# Reading a Nanobody Interface on a Bacterial Repressor, One Mutation at a Time

An arginine stands out on this target. It sits in a loop, and the nanobody surrounds it with framework residues: two acidic side chains that pair with its positive charge, and two backbone hydrogen bonds. Elsewhere the site is mixed, with exposed cysteines, several positive charges, a glutamate and a few greasy patches. The question at each step is which side chains suit which neighbor.

The target is a transcriptional repressor from Actinomycetota, and the sequence shown may be one domain of it. The binder is a nanobody of 120 residues. Both are numbered sequentially along the chains below.

Target sequence: MTTGSRGPEKRRNSSRRNLILEHLQGVDRFLSSQEIHKQMKSRGESLGLATVYRQLEILVDEGHLDSIVSPQGEKLFRHCGVDESHHHHIICRKCGMTRQIEISEVEEMAELAAKRYKFTEVTHNLEIFGLCEKCS

Starting nanobody: QVQLQESGGGLVQPGGSLRLSCAASGSIDSFASIGWYRQDPGKGRELVALIYIDGGTQYAGSVKGRFTISRDNAKNTVYLEMSSLKPEDTAVYYCNAVKDVFSPTETGFWGQGTQVTVSS

Backbone model:
């Protein structure tokens, strides 16, 4: 019995991946996997939450999505553009409104810390959460 | 507990127009998003349109250009203007409001639904 790389299963995963990516390209904010799952339910065949989450992780690994962790520990996702390296965000913790920010001082501090403590291959994350004007 | 009441559904001919209303019992400024989903019996609910508190909107591809979502804070009401209606738009339309888009299940509310039927 062969369960390997059969075409139907790989094509379904590719199609599901593309549906999720297309959906998120139309949304300009960070959303949880639960909200994405709710928004993507269809009148026909629907993706399960576990499937949505798995496809979101694949899209992050491929560089198509940004993934961050909210202060409450919830994983959030947003479509990122072609140039996605070293982006930082300010995010409304209520409606998910997001703006990209650049804070060069943080990049410099990360480099200095790596030198001082003799670390290599360093990475860092900075996201700022607050309430946007409308959610204040 | 927030209550959402949909209205404005009915029977309409293809090409016709309807306006759905979702009236909230409290201030709609307390919600991060409010929107419309639609459902055939025994199937999942499909997103139709969302409006976020910052004014951002989102539409299903099948309704883009034909439907418009809007909000009236003074009336605590969200509207769905539907034009160029097609038989495939026939469904029960539900209002959904979410206080926190990071926790939609825990902070979400649904109305009871209003039937839209598009037929000759």
């Amino acid at each position: 019995m062969t369960t390997g790389s059969r075409g139907p299963e790989k094509r379904r995963n590719s199609s599901r991946r593309n549906l999720i990516l297309e959906h998120l390209q139309g949304v300009d904010r960070f959303l949880s996997s639960q909200e994405i799952h709710k928004q993507m339910k269809s009148r026909g065949e629907s993706l399960g939450l576990a499937t949505v989450y798995r496809q979101l992780e694949i899209l992050v690994d491929e560089g198509h999505l940004d993934s961050i962790v909210s202060p409450q520990g919830e994983k959030l996702f947003r479509h990122c553009g072609v140039d996605e390296s070293h982006h930082h965000h300010i995010i409304c913790r209520k409606c998910g409104m997001t703006r990209q920010i650049e804070i060069s001082e943080v990049e410099e501090m990360a480099e200095l810390a790596a030198k001082r403590y003799k670390f290599t291959e360093v990475t860092h994350n900075l996201e700022i959460f607050g309430l946007c004007e409308k959610c204040s | 507990q927030v209550q959402l009441q949909e209205s404005g559904g009915g029977l309409v001919q293809p090409g016709g127009s309807l306006r759905l209303s979702c009236a909230a019992s409290g201030s709609i400024d307390s919600f991060a998003s409010i929107g419309w989903y639609r459902q055939d019996p025994g199937k999942g609910r499909e997103l139709v349109a969302l409006i976020y508190i910052d004014g951002g909107t989102q539409y299903a591809g099948s309704v883009k250009g034909r439907f418009t979502i809007s909000r009236d804070n003074a009336k605590n009401t969200v509207y769905l203007e539907m034009s160029s209606l097609k038989p495939e738009d026939t469904a029960v339309y539900y209002c959904n409001a979410v206080k926190d888009v990071f926790s939609p299940t825990e902070t979400g509310f649904w109305g009871q639904g209003t039937q839209v039927t598009v037929s000759s």

The structures are computed models, and whether each mutation helps, harms or leaves binding alone is likewise a computed judgment, not a measurement.

The arginine is target Arg43, held by binder Asp40 and Glu46. The binding loops do the rest. In CDR2, Tyr52 and Asp54 meet target Arg29, while Ile53 lies against Cys95. In CDR3, Val101 and Phe102 cover a largely nonpolar patch. The starting design is the first reference. Each candidate changes the current reference, and replaces it only if it ranks higher.

## D54W + D100E

This candidate is much less likely to bind, by the model, so the reference stays. In the reference, Asp54 in CDR2 forms a salt bridge with target Arg29, while Asp100 in CDR3 only grazes Arg93 and Lys94. The model finds no dependable placement for the changed binder. Tryptophan carries no charge to pair with Arg29, which probably hurts, though the two mutations are not separated here.

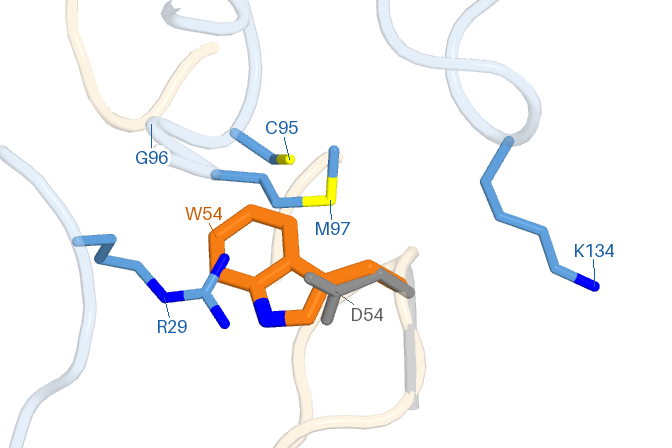
D54W, with the old side chain in gray, the new one in orange and target residues in blue, including Arg29 and Lys134, laid onto the earlier pose. The close-ups each come from a single predicted structure, whose polar contacts are dashed; only those that persist from model to model count as bonds in the text.

## A32I + D100Y

Computed binding goes down sharply, and the reference is kept. Ala32 in CDR1 rests against target Cys95, and Asp100 lies near Arg93 and Lys94. With both replaced, the modelled complex no longer settles. Each new side chain is much larger than the old one, so crowding is a plausible cause, but the pair cannot say which position matters more.

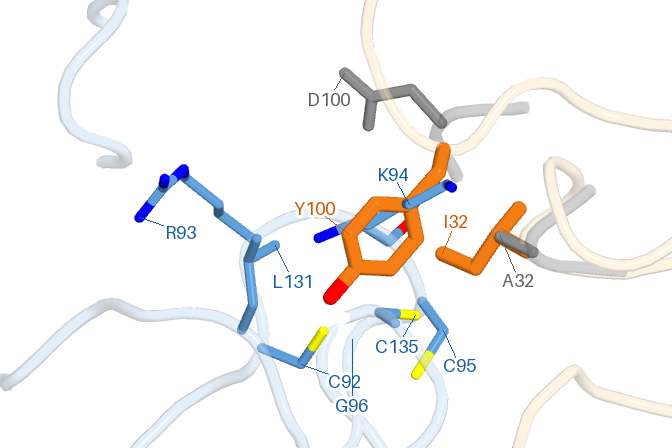
A32I and D100Y near target Arg93, Lys94 and Cys95, laid onto the earlier pose.

## D100F

Tested alone, D100F ranks lower than the reference, which carries on unchanged. Asp100 had only slight contact with target Arg93 and Lys94, so little was there to lose. Even so, the model cannot place the phenylalanine version reliably. A bulky, nonpolar ring seems a poor match for a spot beside two positively charged residues.

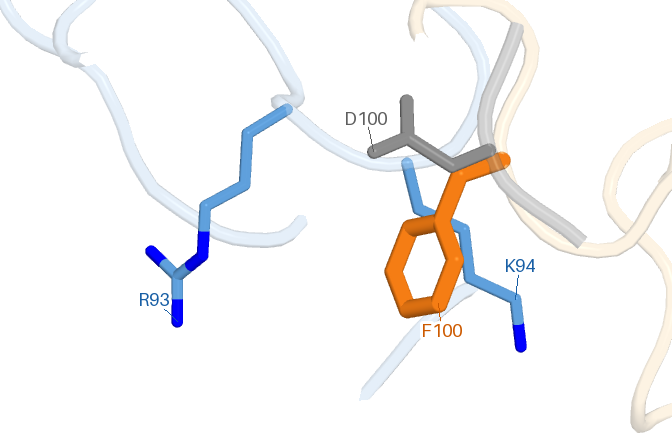
D100F beside target Arg93 and Lys94.

## Y52M + V101H

The predicted effect is strongly negative, and the reference does not change. Tyr52 in CDR2 lies on target Arg29 and hydrogen-bonds to Gln39. Val101 in CDR3 touches Leu31 and Cys95, while its backbone bonds to Ser32 and Lys94. No trustworthy arrangement survives the double change. Methionine lacks both the ring and the hydroxyl of tyrosine, a likely part of the problem, but histidine at 101 may contribute too.

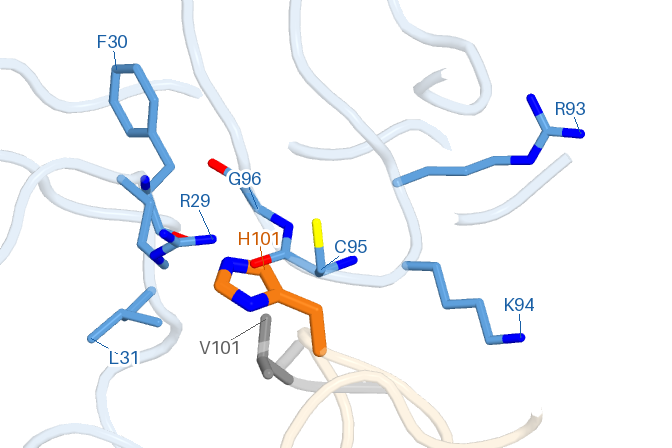
V101H near target Leu31, Lys94 and Cys95, laid onto the earlier pose.

## L50I + D100N

Predicted binding is improved, and this candidate becomes the new reference. Ile50 in CDR2 keeps the contact that Leu50 made with target Gln39. At position 100, the asparagine side chain now hydrogen-bonds to the backbone of Arg93, where aspartate made only faint contact. That new bond may help, since asparagine is small, polar and uncharged. Because the mutations arrive together, however, the gain cannot be assigned to either.

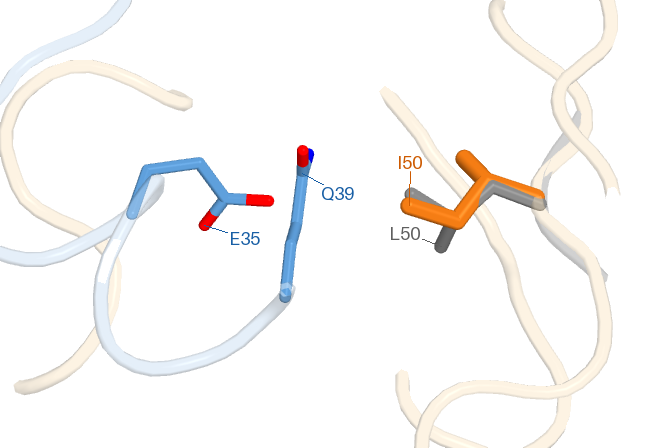
L50I near target Glu35 and Gln39.

## V101Q + F102L

This one is less likely to bind, by the model, and the reference stays in place. Gln101 keeps its predecessor's contacts with target Leu31 and Cys95 and its backbone bond to Lys94. Leu102 still touches Leu76 and Arg93, but loses Gly96 and the backbone hydrogen bond to Ser32. Leucine has no aromatic ring to spread over this patch, which may explain the drop, although glutamine's share remains unknown.

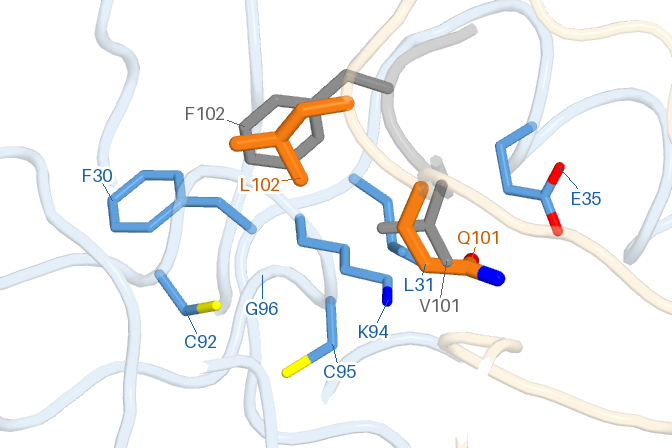
V101Q and F102L near target Leu31, Cys95 and Gly96.

## Y52S + N100I

Computed binding falls a long way, so the reference is retained. Tyr52 was contacting target Arg29 and Gln39, and the Asn100 side chain was bonded to the backbone of Arg93. The model offers no firm position for the altered binder. Serine is too small to replace tyrosine's broad contact, and isoleucine's side chain cannot hydrogen-bond. Either loss could matter.

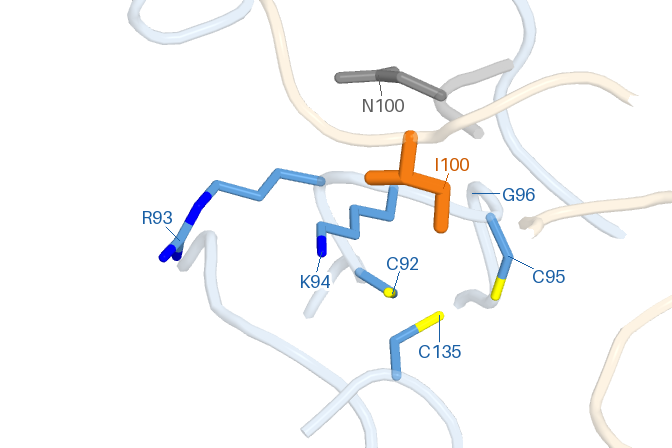
N100I near target Arg93 and Lys94, laid onto the earlier pose.

## S103R

S103R ranks higher and becomes the reference. Ser103 in CDR3 made a hydrogen bond with target Glu74. Arginine turns this into a salt bridge and also lies against the same residue. Opposite charges meeting is the natural explanation, and as a single mutation it earns the credit for the predicted gain. Neighboring Phe102 also picks up contacts with Ser70 and Glu74, while framework Lys43 loses its contact with target Arg43.

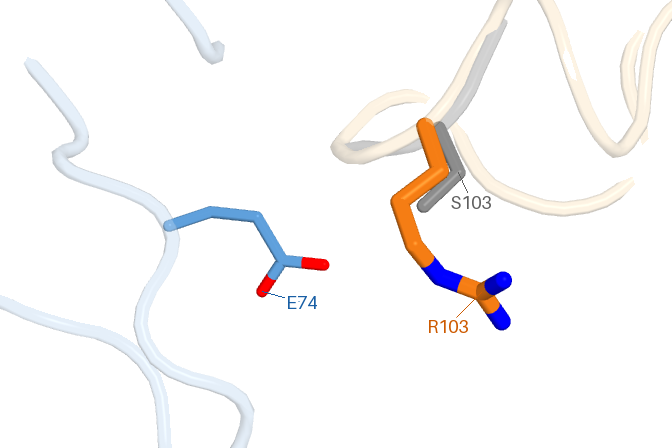
S103R facing target Glu74.

## V101E + F102E

By the model, binding becomes far less likely, and the reference holds. Val101 touches target Leu31 and Cys95. Phe102 reaches Ser70, Glu74, Leu76, Arg93 and Gly96. Once both are glutamate, the predicted complex loses its definition. Placing two negative charges on a largely nonpolar patch, with Glu74 close by, is probably unfavorable, though the two positions cannot be judged separately.

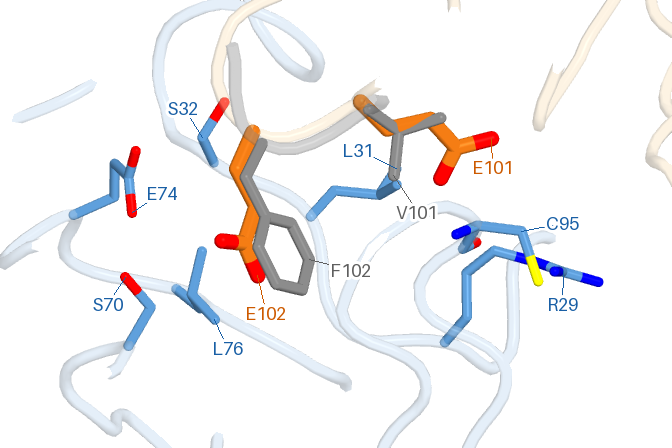
V101E and F102E near target Leu31, Glu74 and Leu76, laid onto the earlier pose.

## Y52H + I53R

The predicted effect is again strongly negative, leaving the reference as it was. Tyr52 serves target Arg29 and Gln39, and Ile53 lies against Cys95 and Lys134. The changed loop has no reliable modelled position. Arginine at 53 would bring a positive charge toward Lys134, a likely source of repulsion. Histidine at 52 may add to the damage.

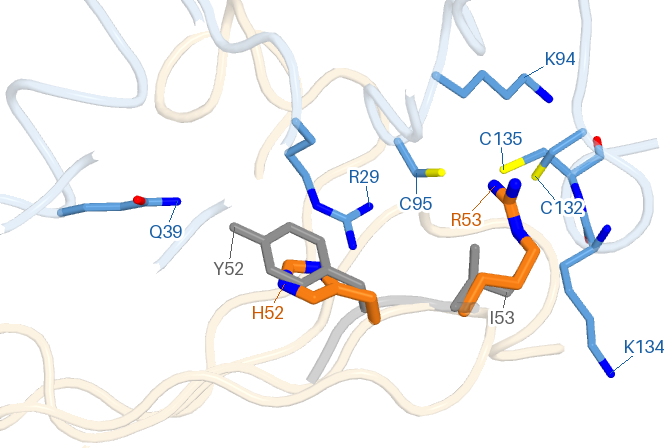
Y52H and I53R near target Arg29, Gln39 and Lys134, laid onto the earlier pose.

## Y52F

Y52F on its own lowers predicted binding, and the reference is unchanged. Phenylalanine keeps the contact with target Arg29 but, having no hydroxyl, gives up the hydrogen bond to Gln39. The bond from Asn100 to the Arg93 backbone also disappears, while Gln58 gains one with His23. The lost polar contacts plausibly outweigh that gain.

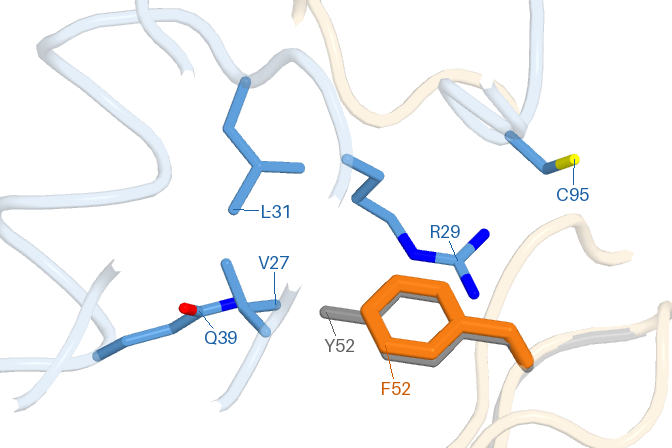
Y52F near target Arg29 and Gln39.

## S33A + Y52F

Now the same phenylalanine comes with S33A in CDR1, and predicted binding is improved: this is the new reference. Residue 33 has no steady contact with the target as serine or as alanine, so its contacts do not explain the result. Phe52 again loses the bond to target Gln39, but touches Val27 as well as Arg29. Gln58 now bonds to the His23 backbone and reaches Gly26. Compared with Y52F alone, adding S33A reverses the verdict. S33A by itself is untested.

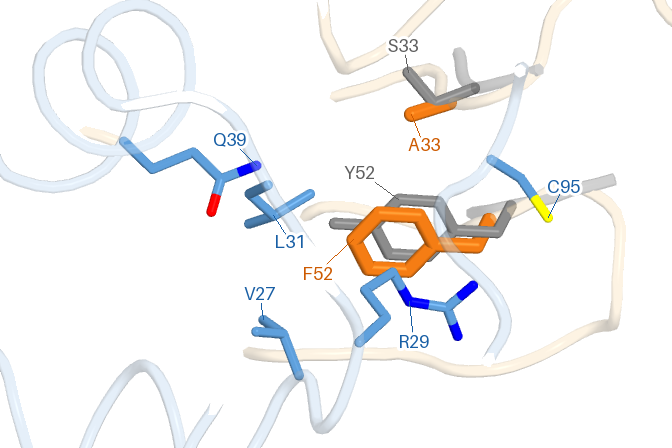
S33A and Y52F near target Val27, Arg29 and Gln39.

## Q58R

Q58R ranks far lower, and the reference remains. The Gln58 side chain in CDR2 hydrogen-bonds to the backbone of target His23 and sits against Gly26 and Val27. With arginine there, the model loses its hold on the complex. A longer, charged side chain probably fits poorly where a neutral one was already well accommodated.

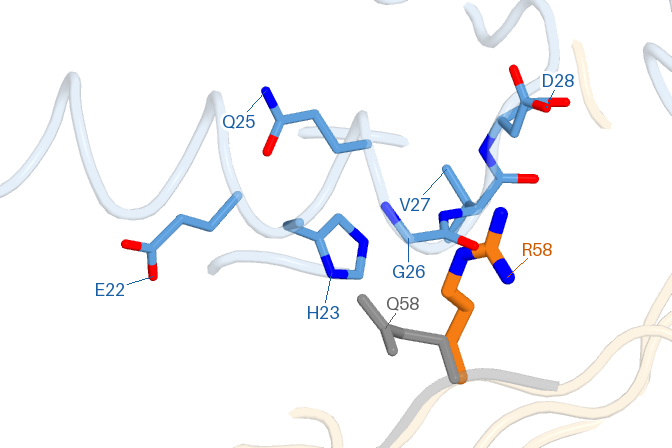
Q58R near target His23, Gly26 and Val27, laid onto the earlier pose.

## N96T + N100E

Predicted binding is greatly reduced, so the reference carries forward. Asn96 in CDR3 contacts and hydrogen-bonds to target Lys38; Thr96 does neither with any consistency. Glu100 loses the side-chain bond that Asn100 made to the Arg93 backbone. Despite its negative charge, it makes only glancing contact with Arg93 and Lys94. The loss of these two polar anchors is a reasonable explanation, but their shares cannot be divided.

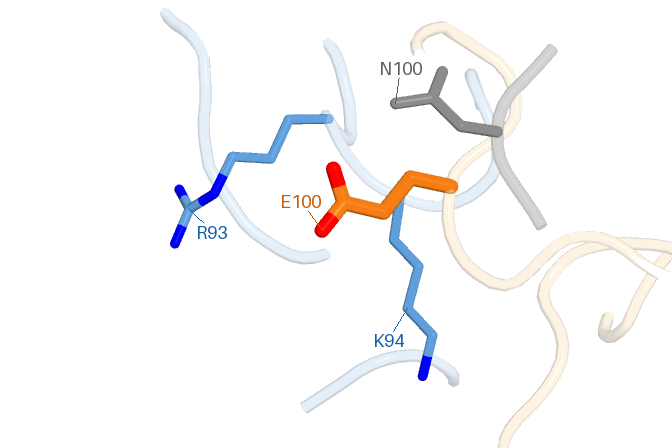
N100E near target Arg93 and Lys94.

## F102I

Computed binding drops steeply with this single mutation, and the reference stands. Phe102 spans target Phe30, Ser70, Leu76, Arg93, Gly96 and Phe129, and its backbone bonds to Ser32. The isoleucine version has no dependable modelled pose. Isoleucine is greasy too, so the likely shortfall is the size and flat aromatic surface of the lost ring.

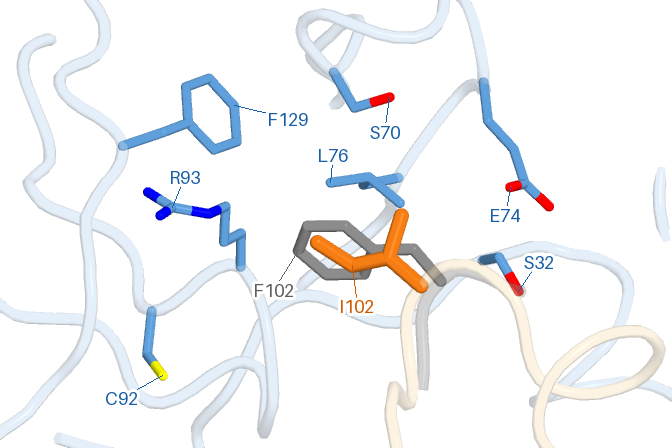
F102I near target Leu76, Arg93 and Phe129.

## The best design

The best design overall is the S33A + Y52F candidate, which also carries L50I, D100N and S103R. It ranks far higher than the starting nanobody, and its interface is modelled with confidence.

Final nanobody: QVQLQESGGGLVQPGGSLRLSCAASGSIDSFAAIGWYRQDPGKGRELVAIIFIDGGTQYAGSVKGRFTISRDNAKNTVYLEMSSLKPEDTAVYYCNAVKNVFRPTETGFWGQGTQVTVSS

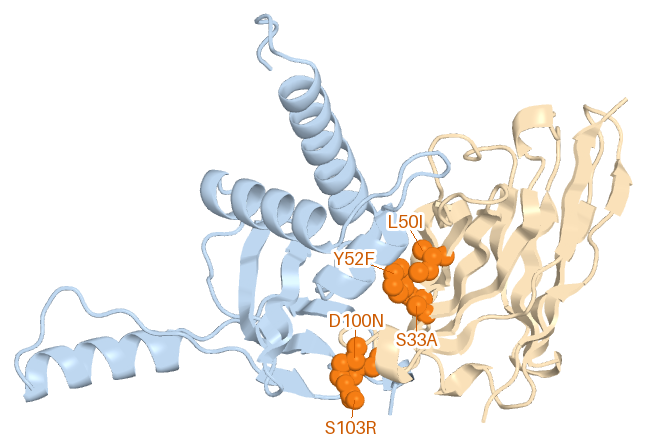
The whole final complex, with the target in pale blue, the binder in pale orange and the side chains that differ from the start as orange spheres.

## What this target wants from a binder

The predictions favor a large aromatic side chain at binder position 102, over the patch formed by target Phe30, Leu76 and Phe129. Isoleucine fails there alone, and leucine and glutamate fail in company. Next door, valine at 101 remains the safest choice, though its replacements were never tested alone.

Charge should be matched. Arginine at 103 opposite target Glu74 is the clearest single gain. Acidic residues at 40 and 46 suit Arg43, and Asp54 suits Arg29, although the first two were never varied and the third only alongside another mutation. Adding positive charge at 53, near Lys134, looks unwise, with the same caution.

At position 100, the predictions lean toward a small, neutral, polar side chain that can reach the Arg93 backbone. Asparagine appears in the improved designs, while bulky phenylalanine fares poorly alone. Asn96 is worth keeping for Lys38, and neutral Gln58 is clearly preferred to arginine beside His23 and Gly26.

Position 52 favors an aromatic ring against Arg29, but context decides which one: phenylalanine lowers the ranking alone and raises it with S33A. A mutation's value depends on the design around it, and only experiment can show whether any of these nanobodies truly binds.